# Side-chain swaps in a minibinder for a DUF6078 protein

The target was a DUF6078 family protein from Phocaeicola faecicola, possibly just one domain of it, and the binder was a 69-residue miniprotein.

Target sequence: MDKNYDFTAVPHGYALCLYPSCTHSEKCIRHLLTSHLPSDMEYLSIINPKCTGTDCRYFAPDRQVRYARGFTRIFDEVPFAKVRDIRQILLCRYGKELYYRYRRGTYPIPPKEQQYIETVFRTQGITHQLRFDSYEDNYEWR

Starting binder: GKYRIWSRVLSTKGLSEAKKADFKSALPNEQRELAKLPSRKKAEAALDEFKEEVADAYPGLEAEFEVLN

Backbone model:
């Protein structure tokens, strides 16, 4: 009862876990959500009970991480030649579709990718601290 | 090539002072041929890429771009 989960943030059809004997159940968001369900949620997606147990590959930690959204201003202090170099590297890594979803903020940028982007800027000689457009906390919905 | 990419700068008022200086250094002519390419498809692709680079590097720049034969 110490946590208040925001079910609007839970992905549609996110698979929950009803395996009460799991040694990780108290640390797994899939299990912890099952005791906090809203009364208007009439149907659940669950992990097939035959796929749970000691070799479970669906563990999702009950831990929030900081996502970033958008980088429309990230090049404000970057010379044009460097912008071109950095864009090429990021487009190579993400492809055009994901690059622009990240840039516009229509898809959240996980911490690992934030760190990668920061490293790319640094290796290109840009030493100031980067600022993404906004930040939000959420679980890693595995 | 028979196809040219042109740009025309309309306003730099939306740029920071640092970006105005960078813009003058990087793109010194306000109306210019940017490239000459052998086909319309290649010219349009090059212009699209250039517009994306400019949009990232110079948020707030107002400019027109076109492919001319």
């Amino acid at each position: 009862m110490d946590k208040n989960y925001d079910f609007t943030a839970v992905p549609h059809g996110y698979a929950l876990c009803l395996y009460p004997s799991c040694t990780h159940s108290e640390k797994c968001i899939r299990h912890l959500l099952t005791s906090h369900l809203p009364s208007d949620m009439e149907y659940l997606s669950i992990i097939n009970p035959k796929c749970t147990g000691t070799d479970c590959r669906y563990f999702a930690p009950d831990r929030q991480v900081r996502y970033a959204r958008g980088f429309t201003r990230i090049f404000d202090e970057v010379p044009f030649a460097k912008v071109r170099d950095i864009r090429q590297i990021l487009l190579c890594r993400y492809g055009k579709e994901l690059y622009y979803r990240y840039r516009r903020g229509t898809y959240p940028i996980p911490p690992k990718e934030q760190q990668y982007i920061e490293t790319v800027f640094r290796t290109q000689g840009i030493t100031h601290q980067l600022r993404f457009d906004s930040y939000e906390d959420n679980y890693e919905w595995r | 090539g028979k196809y040219r990419i042109w740009s025309r700068v309309l306003s730099t008022k939306g740029l920071s002072e640092a970006k105005k200086a960078d813009f003058k250094s990087a793109l010194p002519n306000e109306q210019r041929e940017l490239a000459k390419l052998p086909s319309r498809k290649k010219a349009e692709a090059a212009l699209d890429e250039f517009k994306e680079e400019v949009a990232d590097a110079y948020p707030g720049l107002e400019a027109e771009f076109e492919v001319l034969n």

The starting design lay against the target with two helices. From the first, Lys19 and Asp22 hydrogen-bonded to the target's backbone. From the second, Glu49, Glu52, Glu53 and Asp56 formed salt bridges with a basic patch made of the target's Arg84, Arg87, Lys96 and Arg103. The binder's Ala26, Glu53, Ala57 and Tyr58 gathered around the target's Phe80.

All structures and binding effects here were computed with a model, not measured. Each variant was built from and compared with the best design so far, called the reference.

## 1. Glu52 to arginine

Arginine in place of Glu52 left predicted affinity about unchanged. The glutamate, on the second helix, had formed salt bridges with the target's Arg87 and Lys96 and hydrogen-bonded to its Tyr100. Arginine gave these up and put a positive charge near Lys96, while the binder's Asp56 picked up a hydrogen bond to Tyr100. The bridges from position 52 apparently mattered little.

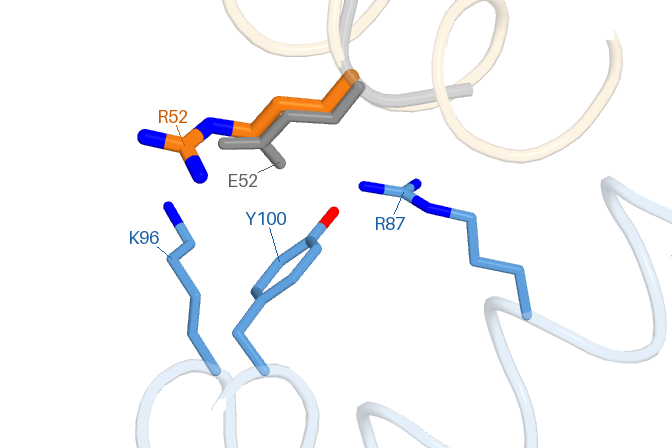
Arginine in place of Glu52 near Arg87, Lys96 and Tyr100, with the old side chain gray, the new one orange and target residues blue. These views use one predicted model apiece and draw its polar contacts as dashes; the text follows the consensus of the predictions, so the two can differ.

## 2. Asp56 to tyrosine, Ala57 to tryptophan, Pro59 to valine

With tyrosine in place of Asp56, tryptophan in place of Ala57 and valine in place of Pro59, the variant ranked far worse. The model could not place it reliably. Asp56 had bridged the target's Arg87 and Arg103, Ala57 had nestled against its Phe80 and Val83, and Pro59 had only grazed the surface. Lost charge and added bulk are both plausible causes.

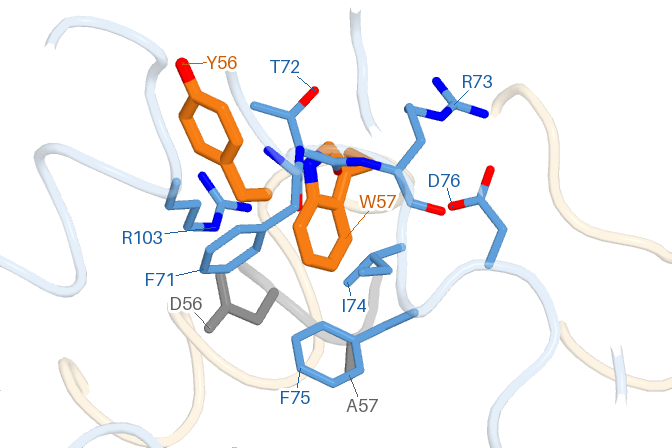
Tyrosine at 56 and tryptophan at 57, overlaid on the earlier pose near the target's Phe75, Asp76 and Arg103.

## 3. Lys19 to leucine

Predicted affinity decreased with leucine in place of Lys19. This first-helix lysine had hydrogen-bonded to the backbone of the target's Phe75 and Val78. Leucine still touched the target's Asp76, but a hydrocarbon side chain cannot donate hydrogen bonds. The binder's Asp22 also lost its bond to the backbone of Phe80, suggesting that the lysine helped seat this helix.

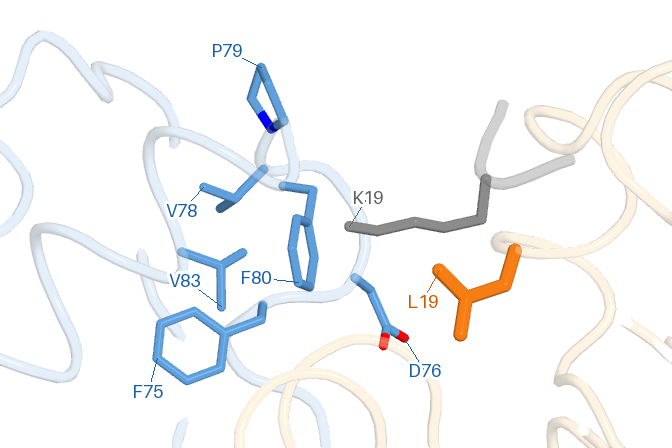
Leucine in place of Lys19, beside the target's Phe75, Asp76 and Val78.

## 4. Lys19 to asparagine, Glu49 to aspartate, Glu53 to lysine

Asparagine in place of Lys19, aspartate in place of Glu49 and lysine in place of Glu53 ranked far worse, with no dependable binding mode. Asparagine may be too short for Lys19's backbone bonds, and aspartate for Glu49's bridge to the target's Arg87. Reversing the charge at 53, which had paired with the target's Arg84, could also have contributed.

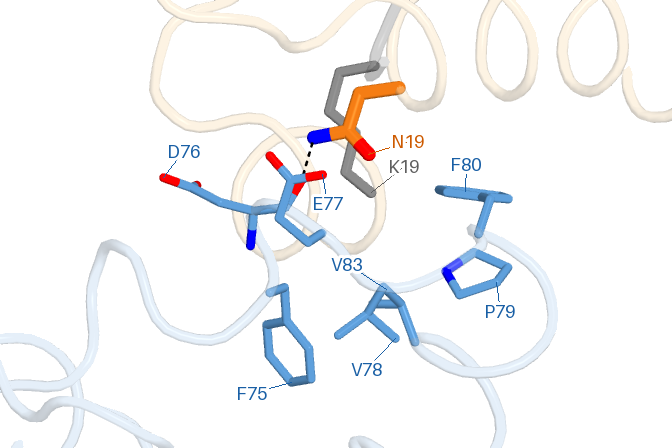
Asparagine in place of Lys19, near the target's Phe75, Asp76 and Val78.

## 5. Asp56 to glutamate

Glutamate in place of Asp56 increased predicted affinity. It kept the salt bridges to the target's Arg87 and Arg103 and the hydrogen bond to Tyr99, while also resting against Tyr99 and bonding to Tyr100. The binder's Val54 came against the target's Phe80, though Ala55 lost a backbone bond to Arg103. One extra carbon may have fitted the acid better among these partners. This variant became the reference.

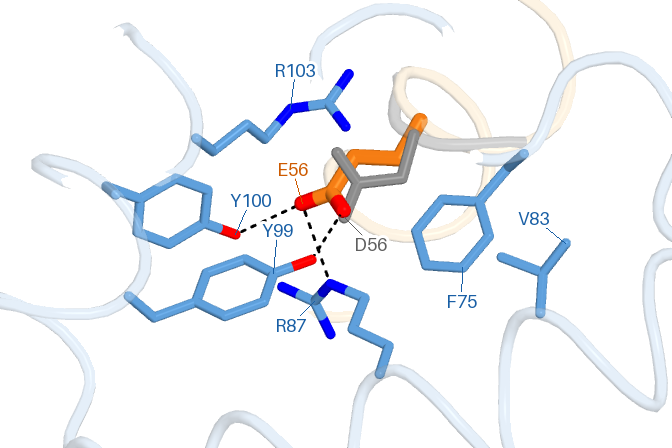
Glutamate in place of Asp56, among the target's Arg87, Tyr99, Tyr100 and Arg103.

## 6. Glu52 to alanine, Glu53 to leucine, Ala57 to arginine

A large decrease in predicted affinity followed alanine in place of Glu52, leucine in place of Glu53 and arginine in place of Ala57. No trustworthy complex emerged. The swaps removed two acids facing the basic patch and put a long, positive side chain where alanine had met the target's Phe80 and Val83. Their separate costs were unknown.

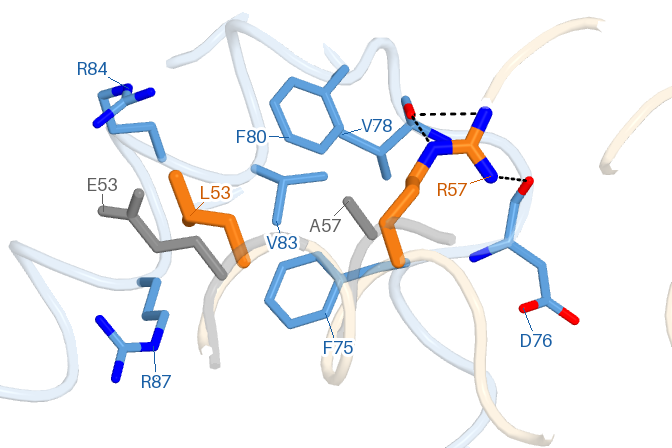
Leucine at 53 and arginine at 57, near the target's Phe80, Val83, Arg84 and Arg87.

## 7. Glu17 to alanine, Glu52 to aspartate, Glu56 to aspartate

Alanine in place of Glu17, with aspartate in place of both Glu52 and Glu56, ranked level with the reference. Position 17 had no lasting target contact either way. Asp52 kept only the bridge to the target's Lys96, while Asp56 held both arginines and both tyrosines. In this combination, the shorter acid at 56 seemed sufficient.

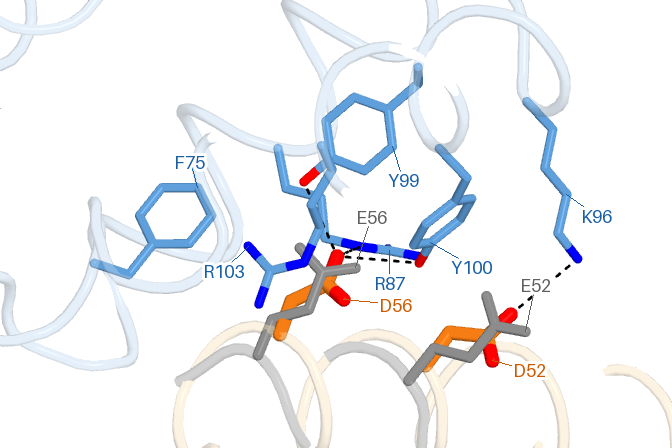
Aspartates at 52 and 56, facing the target's Arg87, Lys96, Tyr100 and Arg103.

## 8. Leu27 to glycine, Glu52 to phenylalanine, Tyr58 to phenylalanine

The variant with glycine in place of Leu27 and phenylalanine in place of both Glu52 and Tyr58 ranked worse. Phe52 traded its polar bonds for contact with the target's Tyr100, and the binder's Glu56 lost its hydrogen bond to that tyrosine. Phe58 stayed against the target's Phe80, but Val54 slipped away. Position 27 lay outside the interface, although glycine there might have loosened the first helix.

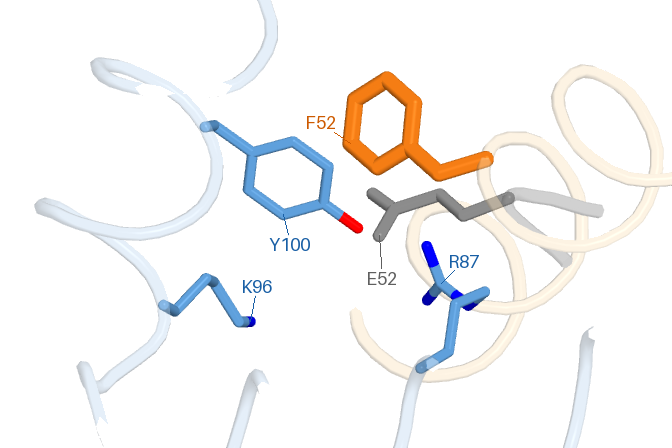
Phenylalanine in place of Glu52, near the target's Arg87, Lys96 and Tyr100.

## 9. Asp22 to serine, Leu27 to arginine, Glu52 to leucine

Serine in place of Asp22, arginine in place of Leu27 and leucine in place of Glu52 sharply decreased predicted affinity. The binder's position became uncertain. Asp22 had touched the target's Pro79 and hydrogen-bonded to the backbone of Phe80, a bond serine may be too short to keep. Losing Glu52's polar contacts or disturbing the fold at 27 could have added to the cost.

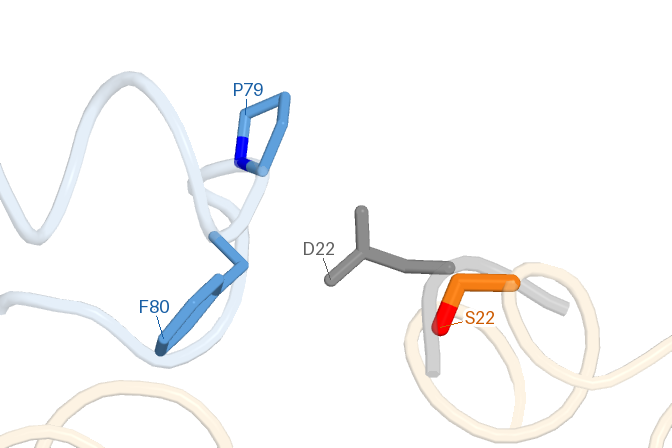
Serine in place of Asp22, superimposed on the earlier pose beside the target's Pro79 and Phe80.

## 10. Asp22 to serine, Ala26 to glycine, Tyr58 to phenylalanine

Serine in place of Asp22, glycine in place of Ala26 and phenylalanine in place of Tyr58 also ranked far worse. Ser22 no longer held the target's Pro79 and Phe80, and Gly26 fell out of contact with Phe80. Because Phe58 still met that ring, the two first-helix swaps seemed the likelier causes.

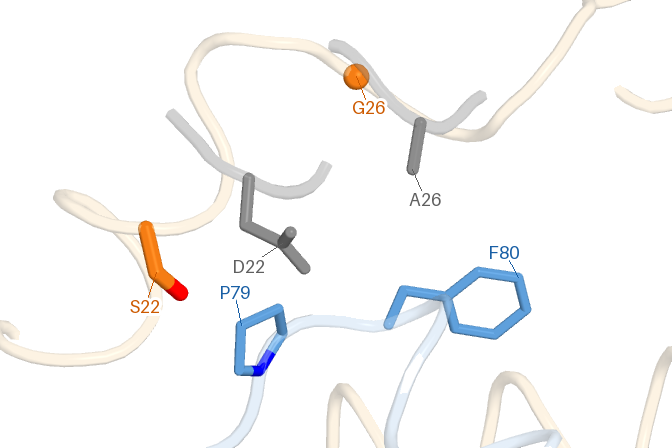
Serine at 22 and glycine at 26, opposite the target's Pro79 and Phe80.

## 11. Glu53 to tyrosine

On its own, tyrosine in place of Glu53 caused a large decrease in predicted affinity. The model found no convincing way to dock this variant. The glutamate had lain against the target's Phe80, Arg84 and Arg87, forming a salt bridge with Arg84. That spot probably suits a slim, flexible acid far better than a broad, neutral ring.

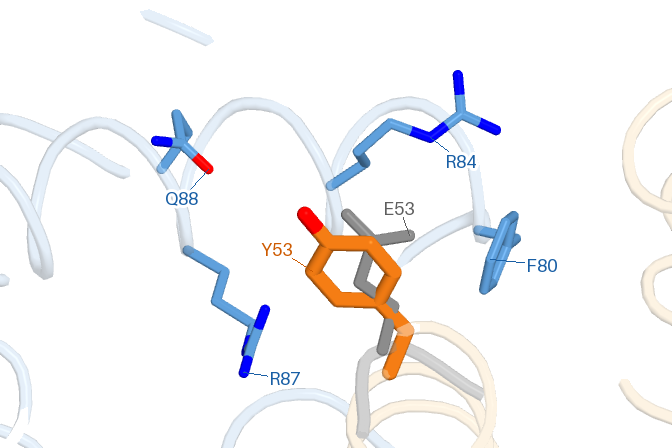
Tyrosine in place of Glu53, among the target's Phe80, Arg84 and Arg87.

## 12. Lys42 to alanine, Ala55 to glycine, Glu56 to aspartate

Predicted affinity held steady with alanine in place of Lys42, glycine in place of Ala55 and aspartate in place of Glu56. Position 42 stayed clear of the target, and Gly55 just brushed its Arg103. Asp56 preserved the salt bridges and the hydrogen bonds to the tyrosines, which may explain the even result, though the binder's Glu52 lost its bond to the target's Tyr100.

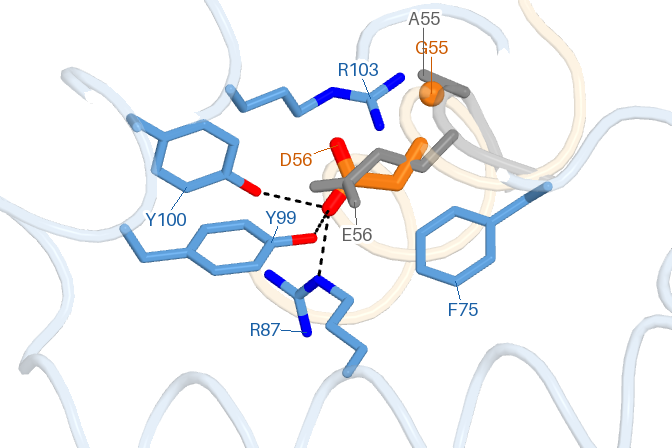
Aspartate at 56 and glycine at 55, near the target's Arg87, Tyr99, Tyr100 and Arg103.

## 13. Ala26 to valine

Valine in place of Ala26 made no clear difference to the ranking. Both side chains reached from the first helix to the target's Phe80. There was apparently room for a branched hydrophobic group, but little to gain from it.

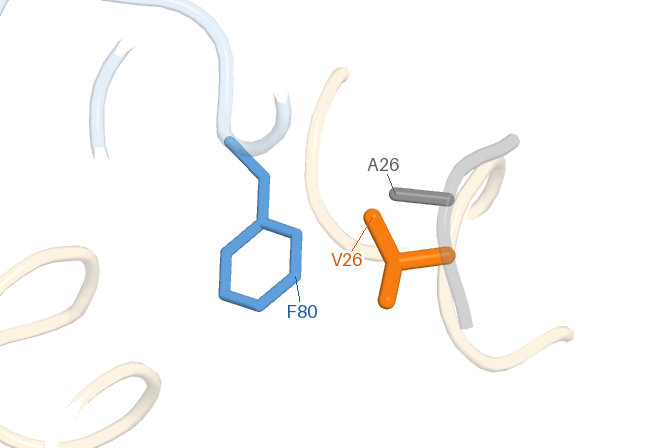
Valine in place of Ala26, next to the target's Phe80.

## 14. Glu52 to aspartate, Glu56 to aspartate, Tyr58 to phenylalanine

Aspartate in place of both Glu52 and Glu56, plus phenylalanine in place of Tyr58, ranked about the same as the reference. The acids behaved as in variant 7. Phe58, in the loop after the second helix, kept its contact with the target's Phe80, although Val54 lost its own. The hydroxyl of Tyr58 looked dispensable.

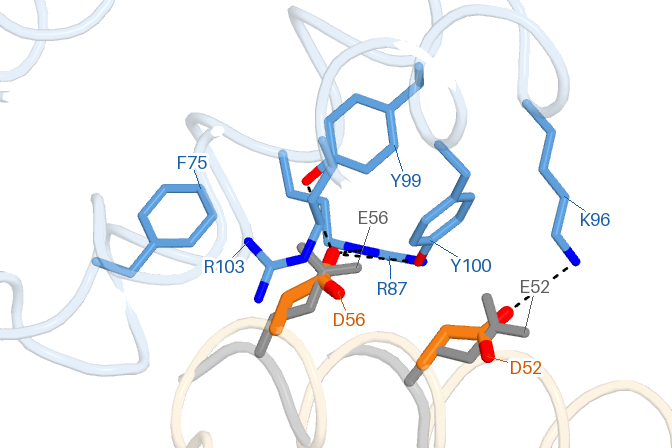
Aspartates at 52 and 56, beside the target's Arg87, Lys96, Tyr99 and Arg103.

## 15. Glu53 to glutamine, Glu56 to lysine, Ala57 to leucine

With glutamine in place of Glu53, lysine in place of Glu56 and leucine in place of Ala57, predicted affinity decreased steeply. The modelled complex was unreliable. Glutamine removed the charge that had paired with the target's Arg84, and lysine put a positive charge where an acid had bridged Arg87 and Arg103. Leucine may also have crowded the target's Phe80 and Val83.

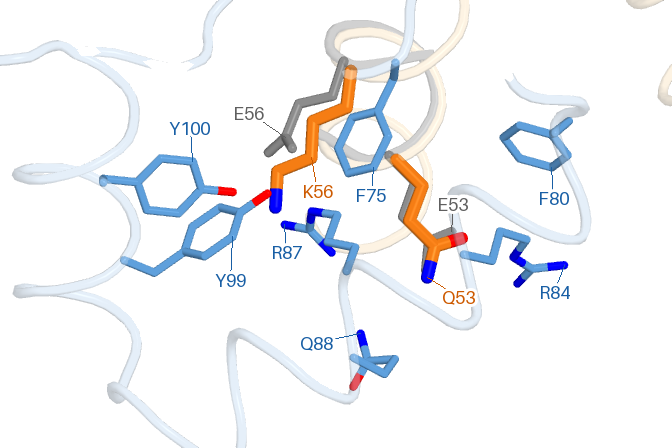
Lysine at 56 and glutamine at 53, laid over the earlier pose near the target's Arg84, Arg87 and Tyr99.

## 16. Glu49 to lysine, Glu52 to aspartate, Pro59 to valine

Lysine in place of Glu49, aspartate in place of Glu52 and valine in place of Pro59 ranked better. Lys49 gave up the bridge to the target's Arg87 and sat near the similarly charged Arg84, while Asp52 only skimmed Arg87 and Tyr100. However, Val59 settled against the target's Arg73, the binder's Glu30 formed a salt bridge with Arg84, and Glu56 gained contact with the body of Tyr100. These gains may have outweighed the losses, but no single swap could be credited. All three were carried into the new reference.

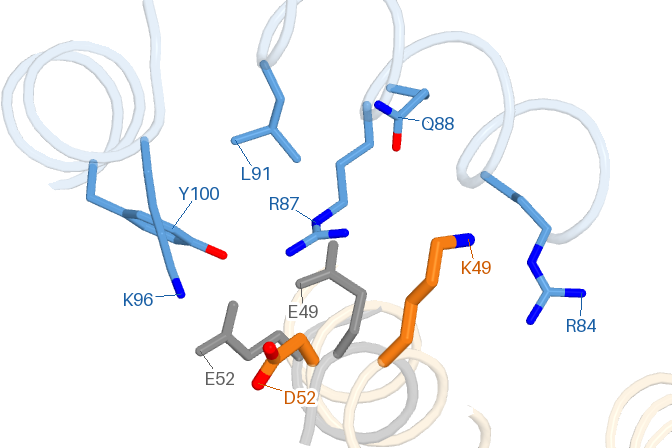
Aspartate at 52 and lysine at 49, near the target's Arg84, Arg87, Lys96 and Tyr100.

## 17. Ala26 to glycine

Glycine in place of Ala26 decreased predicted affinity. Contact with the target's Phe80 vanished at this position, and glycine may also have weakened the helix. The binder's Asp52 gained a bridge to the target's Arg87 and Lys49 moved away from Arg84, but these shifts apparently did not compensate.

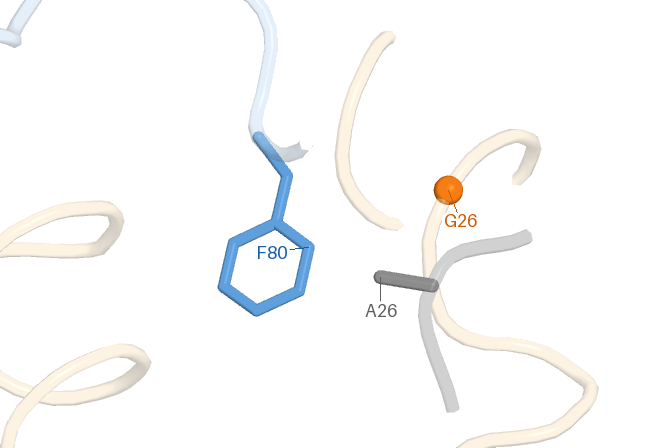
Glycine in place of Ala26, across from the target's Phe80.

## The final design and what this target wants

Variant 16 was the best overall, ranking far better than the start with a confidently predicted interface. It carried lysine at 49, aspartate at 52, glutamate at 56 and valine at 59.

Final binder: GKYRIWSRVLSTKGLSEAKKADFKSALPNEQRELAKLPSRKKAEAALDKFKDEVAEAYVGLEAEFEVLN

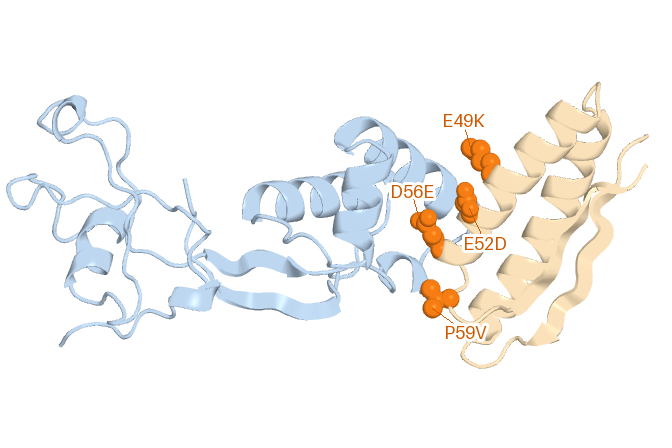
The final complex, with the target pale blue, the binder pale orange and side chains that differ from the start as orange spheres.

The predictions favor acids at binder positions 53 and 56, facing the target's Arg84, Arg87 and Arg103. Every variant that replaced Glu53 ranked far worse. At 56, glutamate beat aspartate in a single swap, though aspartate held level in several combinations. Acids at 49 and 52 appeared less important.

They also favor close nonpolar contact around the target's Phe80: alanine or valine at 26, an aromatic ring at 58 and probably a small residue at 57, where larger ones were tested only alongside other swaps. On the first helix, Lys19 and probably Asp22 are worth keeping for their hydrogen bonds to the target's backbone. Valine at 59 may help, but was never tested alone.

The changes to avoid, on these predictions, are leucine at 19, glycine at 26 and tyrosine at 53. Serine at 22, bulk at 57 and loss of the negative charge at 53 or 56 also look risky.